# Fitting an antibody to a patch of helices and loops on a bacterial protein

The chemical problem here is a mixed surface. Nonpolar methionine, isoleucine, leucine and proline side chains sit among charged and polar ones, so a binder has to cover the greasy parts without leaving polar groups stranded. The target is a bacterial cytoplasmic protein, and the binder is an antibody Fv.

Target sequence: MKNVVLFAFRGDSMCFIHVLLYGIELSESGINIRVVLEGESTKLIPELYNENSPLYNLAQKAIKLNLFEGVCKACSTMMGTIEEAKKRNLNILSDMSGHAGMARFINNGFEVITF

Starting Fv: VH: QVQLVQSGAEVKKPGSSVKVSCKASGGSISELMVSWVRQAPGQGLEWMGWILQAHDLINYAQKFQGRVIITADESSNTAYMELNSLKSEDTAVYYCAKIYHNLSIPFSRDNTLYMDIWGQGTMVTVSS VL: DIVLTQTPLSLPVSLGDQASISCRSSQSLLESNGNNALHWYLQKPGQSPKLLIYKASDRYSGVPDRFSGSGSGTDFTLKISRVEAEDLGVYFCSQLQFLNPVTFGAGTKLELK

Predicted complex (target, then binder):
């Protein structure tokens, strides 16, 4: 089984749709897939839980598939979304100087794809 | 070229529902981003919502949330807008329109959205 | 919601006149890629709206070059260099951004004096 982690850095919601689409597609193909929210993508955290958001349906599907490994602590703090992430029980990742690190994925045989 | 043909005019009583159809030709409805817009007599345009079924994307205007259901049926190549609990204020022409999009292209630098093809409109009259 | 304010709401003209219609947005419509998410439509009497200008300044296919759009950010203008009878109707500006509710201006009726 292949292991893949998607690191979403960009805050462009239309780019983020593809993070969700690939996450779902790879999961449904039997790949061990995880999604990490980094950088400006952490500003989208409230959209994932907002039923008035166009992202809601895809985001909820990704949540039901347990695709979200976690969100960057430093970035979500800077974007003002850390409290929403905690409220929604998302893992808060800070293993690289307060940011979500890649090393533990690489060391565990994950391919890292950045968005 | 994509064309959108809508169902015929309807007269409805208050409290009932209406379901307007929008049949596509020249493209698959599931790959089209289809928007619904209404226009009350003598008034401007009011957006109701849009759907892009292939990507499981849907968005409703807050005013209509809970009253409107937008769907697409790939087998008939038709989009639908259902508006529930009708009031006289819902008397309007209802349009479907295709939104140009490139959401299928990852990292596209030109991702601007706009309505380029409109259906002919469906008059819905709500009166007792 | 992003509010679009059109002026004037009514624009009486003679054929051959130049016409100018303004659309002002409550928020910037300039996207990071340099495009403005502001579009212009013409609705002729008894017809559905038709796209004229997209991305503030790009003419849609089949639209005569007497139509031009300009502006960026919050202030946009549609100009018709020489009004023809087929140009009469109601002009709407609209914004469409993925995360925002779609909104329209109130419309500008271009009509004969």

All structures and binding effects here are computed, and would need confirming at the bench. H: and L: mark the binder's heavy and light chains, numbered sequentially rather than by an antibody scheme, and unprefixed residues belong to the target. Each trial modifies the reference, meaning the best design so far.

## Trial 1: H:Ser104Tyr

H:Ser104, in CDR-H3, only grazes His18. What H:Ser104Tyr does, basically, is leave predicted binding as it was. The tyrosine finds no steady partner, so its extra surface apparently goes unused.

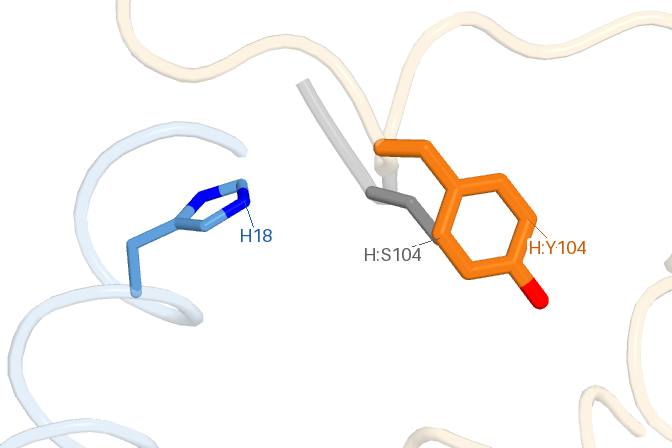
H:Ser104Tyr near His18, with the old side chain gray, the new one orange and the target blue, as in all the close-ups. Here and below, any dashes link polar atoms that lie close in one sampled model; the text goes by what most predictions agree on, which may be fewer bonds.

## Trial 2: H:Asn59Ile and L:Phe98Trp

H:Asn59 in CDR-H2 rests on Pro54, while L:Phe98 in CDR-L3 lies against Ser13, Met14, Ile17, Pro54 and Leu55. With these replacements, the binder is predicted to hold the target far less firmly. No reliable bound arrangement emerges, so there are no new contacts to read. Tryptophan may be too big for the phenylalanine's space, but the isoleucine could also be responsible.

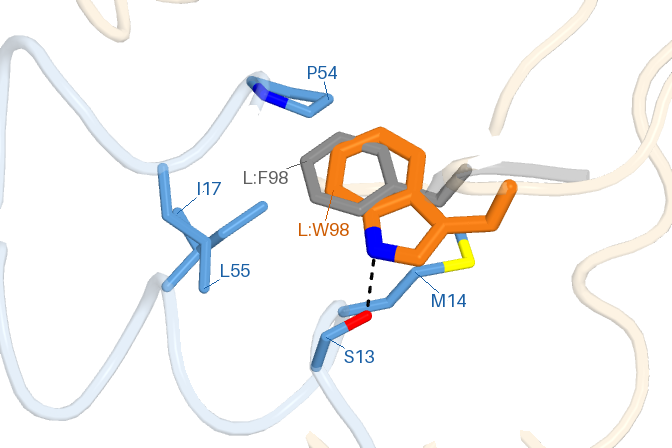
L:Phe98Trp with Ser13, Met14, Ile17, Pro54 and Leu55.

## Trial 3: H:Ser104Gly

This replacement removes the serine side chain at the edge of His18. The way I see it, H:Ser104Gly is a non-event for predicted binding. Glycine brushes His18 just as lightly. With both tyrosine and glycine tolerated, this side chain probably matters little.

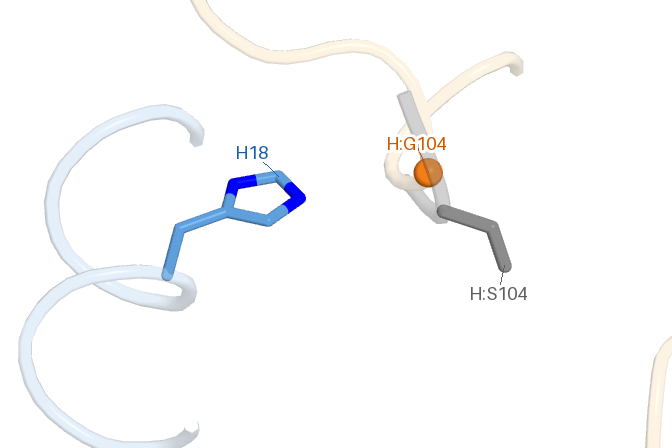
H:Ser104Gly beside His18.

## Trial 4: H:Ile105Glu

The next CDR-H3 residue, H:Ile105, also makes only glancing contact with His18. H:Ile105Glu is predicted to make a tighter binder, and it becomes the reference.

The glutamate has no steady target contact. Elsewhere, H:Asp56 now meets Asn57 and hydrogen-bonds to it, while H:Phe107 leaves Arg10 and Cys15. I suspect an indirect effect, in which a water-friendly side chain lets the loop and the Fv settle differently.

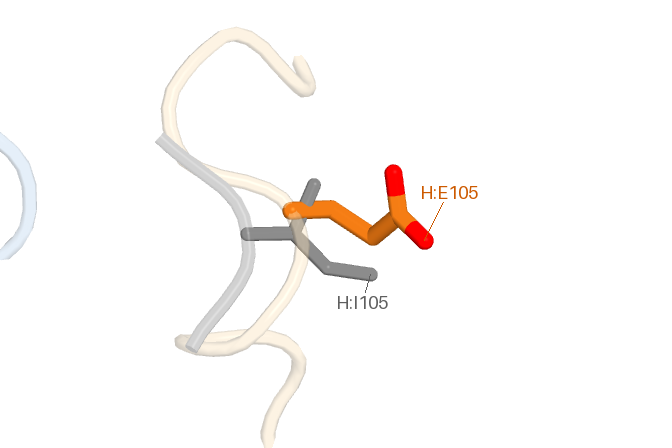
H:Ile105Glu, with no target residue close enough to draw.

## Trial 5: H:Leu113Tyr

H:Leu113, late in CDR-H3, sits against Met14. The short version for H:Leu113Tyr: much worse predicted binding.

Tyrosine hardly reaches Met14, H:Leu103 loses a contact with Ile17, and the link between H:Asp56 and Asn57 disappears. A long, rigid ring probably fits badly where leucine nestles against methionine, disturbing even distant contacts.

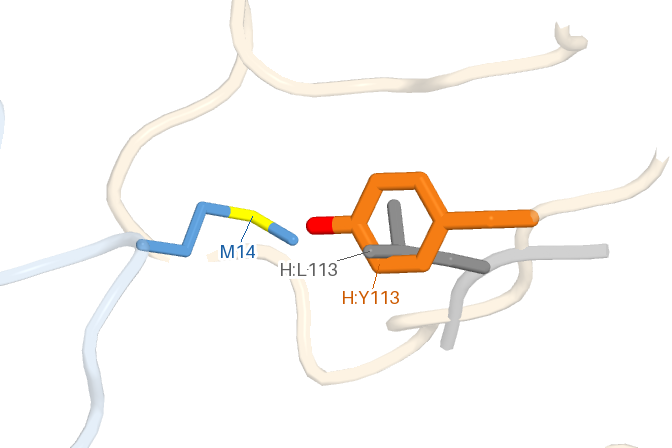
H:Leu113Tyr beside Met14.

## Trial 6: H:His55Val and L:Leu99Tyr

H:His55 in CDR-H2 touches Leu21, and L:Leu99 in CDR-L3 contacts Ser13, Glu47, Pro54 and Leu55. What this pair does, basically, is reduce predicted binding.

Valine keeps Leu21, while tyrosine trades Pro54 for Leu44. H:Phe107 regains Cys15 and makes a backbone hydrogen bond to Arg10, but the hydrogen bonds from H:Asp56 to Asn57 and from the H:Leu103 backbone to His18 are lost. That looks like a poor exchange, though I cannot pin it on either replacement.

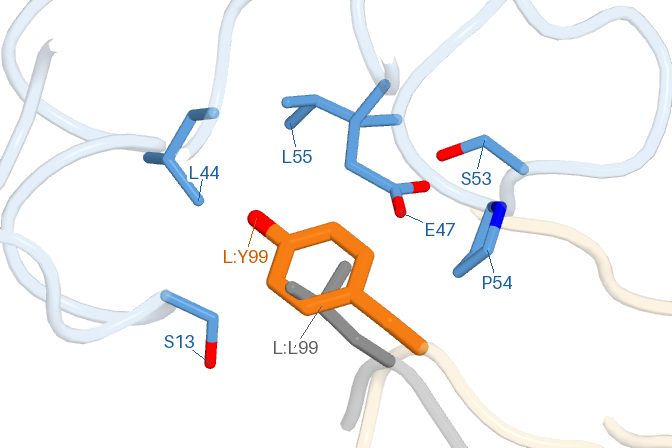
L:Leu99Tyr with Ser13, Leu44, Glu47, Pro54 and Leu55.

## Trial 7: H:His55Tyr

Here the histidine against Leu21 is replaced on its own. With H:His55Tyr, the modelled binder holds the target more firmly, and this becomes the reference, keeping H:Ile105Glu. Tyrosine touches the same Leu21. Its larger ring may cover the leucine better, but the contacts alone do not explain the gain.

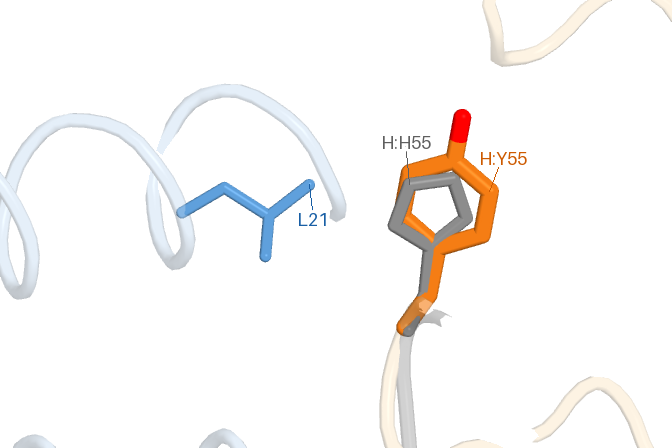
H:His55Tyr beside Leu21.

## Trial 8: H:Asp56Thr

H:Asp56 in CDR-H2 lies against Asn57 and hydrogen-bonds to it. The way I see it, H:Asp56Thr is a large loss for predicted binding. Threonine leans on Leu58 instead, and the hydrogen bond is gone. A carboxylate is a good acceptor for an asparagine amide, and nonpolar contact seems a poor substitute here.

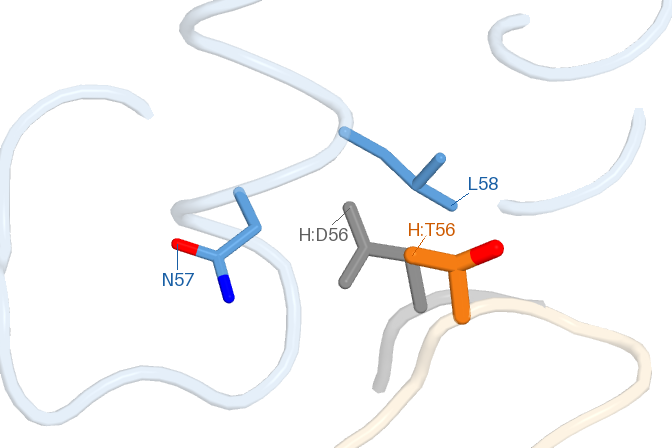
H:Asp56Thr with Asn57 and Leu58.

## Trial 9: H:Glu31Arg

H:Glu31 in CDR-H1 has no steady contact with the target. H:Glu31Arg likely makes the binder neither tighter nor looser in the model. Arginine finds no partner either, so the charge reversal is presumably too remote to matter.

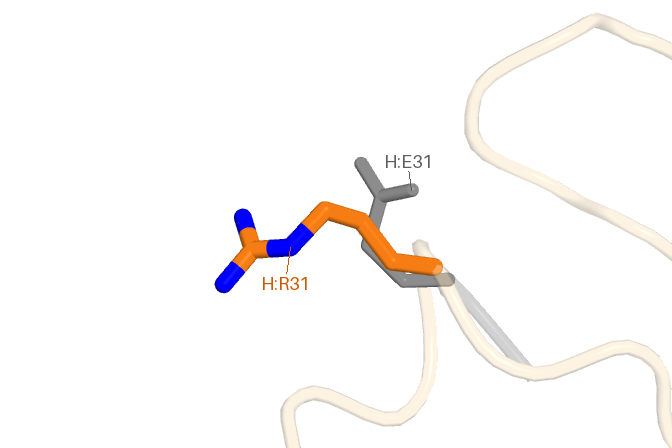
H:Glu31Arg, with no target residue within drawing range.

## Trial 10: H:Pro106Ser and L:Leu99Ile

H:Pro106 in CDR-H3 rests on His18, and L:Leu99 still meets Ser13, Glu47, Pro54 and Leu55. The short version for this pair: far worse predicted binding.

Both new residues keep the same partners, so the contacts offer no explanation. Losing proline could loosen the loop, or isoleucine's branch near the backbone could spoil the fit. This trial cannot separate the two.

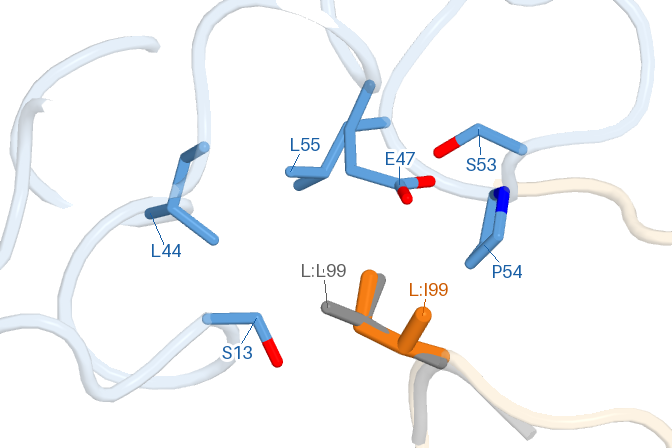
L:Leu99Ile with Ser13, Leu44, Glu47, Pro54 and Leu55.

## Trial 11: L:Leu99Phe

Now the same leucine, bordered by Ser13, Glu47, Pro54 and Leu55, changes alone. What L:Leu99Phe does, basically, is leave expected binding about where it was. Phenylalanine keeps those neighbours and adds Leu44. There seems to be room for a ring, but no reward for the extra reach.

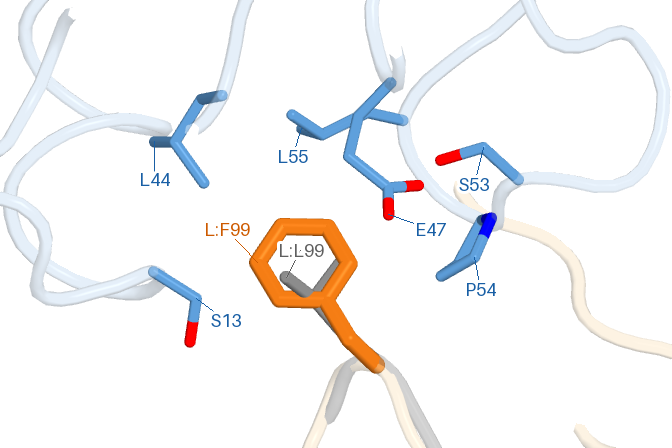
L:Leu99Phe with Ser13, Leu44, Glu47, Pro54 and Leu55.

## Trial 12: H:Asn59Met and L:Asn33Asp

H:Asn59 sits on Pro54, whereas L:Asn33 in CDR-L1 has no lasting target contact. With these replacements, the binder is predicted to hold the target more firmly, and both join the reference.

Methionine stays on Pro54, and the aspartate remains without a partner. A flexible, nonpolar chain plausibly suits the proline ring better than an amide does, but the added charge may also contribute, and neither is tested alone.

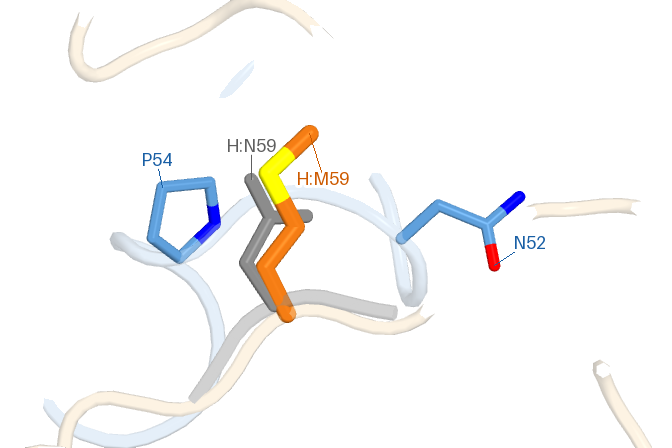
H:Asn59Met with Asn52 and Pro54.

## Trial 13: L:Ser32Glu

L:Ser32, also in CDR-L1, makes no steady contact. The way I see it, L:Ser32Glu makes no real difference to computed binding. Glutamate forms a salt bridge with Lys43 but also comes close to Glu40, so attraction and repulsion may cancel.

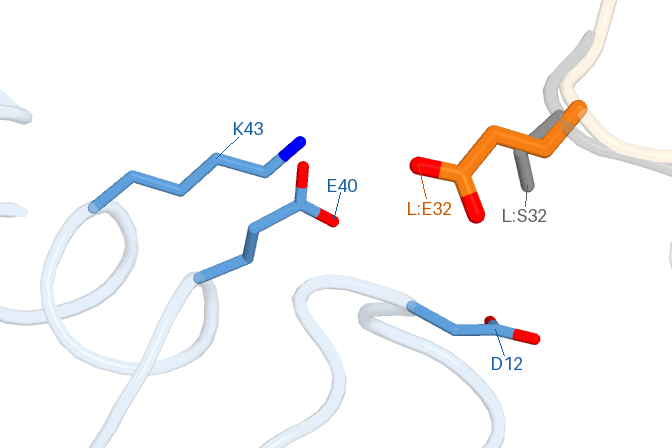
L:Ser32Glu with Asp12, Glu40 and Lys43.

## Trial 14: H:Asp110Trp

H:Asp110 in CDR-H3 just skims Met14. H:Asp110Trp is expected to make a looser binder than the reference. The tryptophan lies on Asp12, where it may screen the carboxylate from water without supplying an opposite charge.

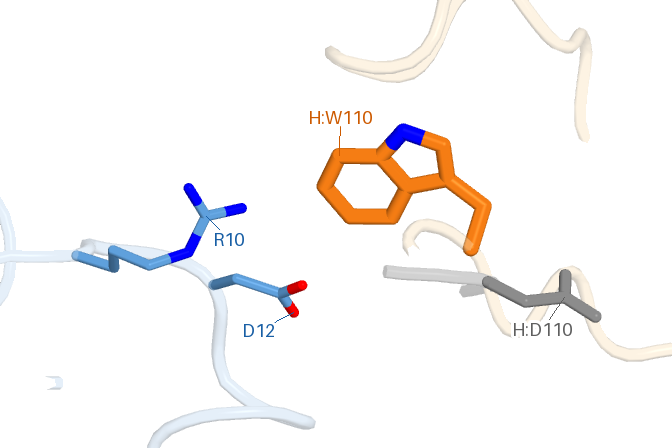
H:Asp110Trp with Arg10 and Asp12.

## Trial 15: H:Met59Leu and H:Leu113Val

H:Met59 covers Pro54, and H:Leu113 contacts Met14. The short version for these two: much weaker predicted binding.

The new leucine keeps Pro54, but valine scarcely reaches Met14, and L:Phe98 loses Leu55. Valine may simply be too short, which would fit the poor showing of tyrosine when it too loosens the Met14 contact. H:Met59Leu could still share the blame.

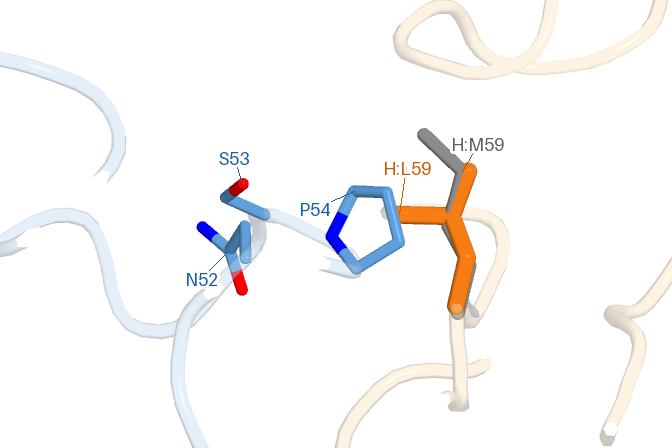
H:Met59Leu with Asn52, Ser53 and Pro54.

## The final design

The best design is the one from trial 12, carrying H:Ile105Glu, H:His55Tyr, H:Asn59Met and L:Asn33Asp. It is predicted to bind far better than the starting Fv, with a confidently modelled interface.

Final Fv: VH: QVQLVQSGAEVKKPGSSVKVSCKASGGSISELMVSWVRQAPGQGLEWMGWILQAYDLIMYAQKFQGRVIITADESSNTAYMELNSLKSEDTAVYYCAKIYHNLSEPFSRDNTLYMDIWGQGTMVTVSS VL: DIVLTQTPLSLPVSLGDQASISCRSSQSLLESDGNNALHWYLQKPGQSPKLLIYKASDRYSGVPDRFSGSGSGTDFTLKISRVEAEDLGVYFCSQLQFLNPVTFGAGTKLELK

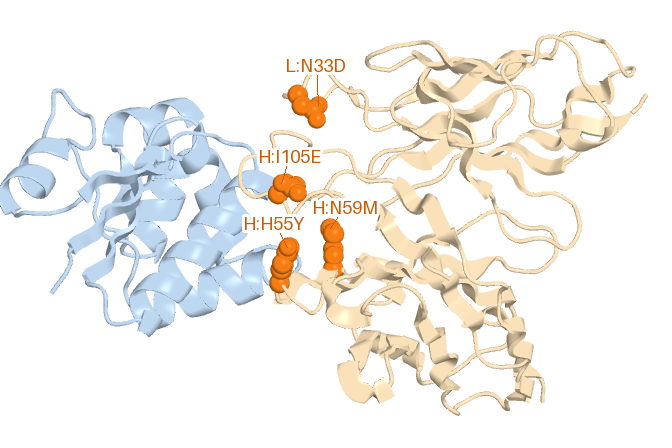
The whole final complex, with the target pale blue, the binder pale orange and the side chains that differ from the start as orange spheres.

## What this target wants from a binder

The predictions favor well-fitted nonpolar side chains over Met14, Ile17, Pro54 and Leu55. L:Phe98 spans that patch, H:Leu103 and H:Leu113 meet Met14, H:Trp50 and H:Met59 cover Pro54, and H:Leu57 adds Leu58. At L:99, leucine and phenylalanine serve about equally. His18 takes H:Pro106 and a backbone hydrogen bond from H:Leu103, while Asn57 favors a hydrogen-bond partner such as H:Asp56.

At the edges, the models prefer glutamate to isoleucine at H:105 and tyrosine to histidine at H:55, although neither shows a steady contact in the final complex. H:104, H:31 and L:32 tolerate the replacements tried. H:Arg109 sits near Arg10, a like-charge pairing that remains untested.

The predictions argue against tyrosine at H:113, threonine at H:56 and tryptophan at H:110. Replacing L:Phe98 or H:Pro106, or shortening H:Leu113, also looks risky, though that evidence comes only from paired replacements. Reaching an extra target residue does not by itself improve predicted binding, so preserve the snug nonpolar fit and the hydrogen bonds around it first.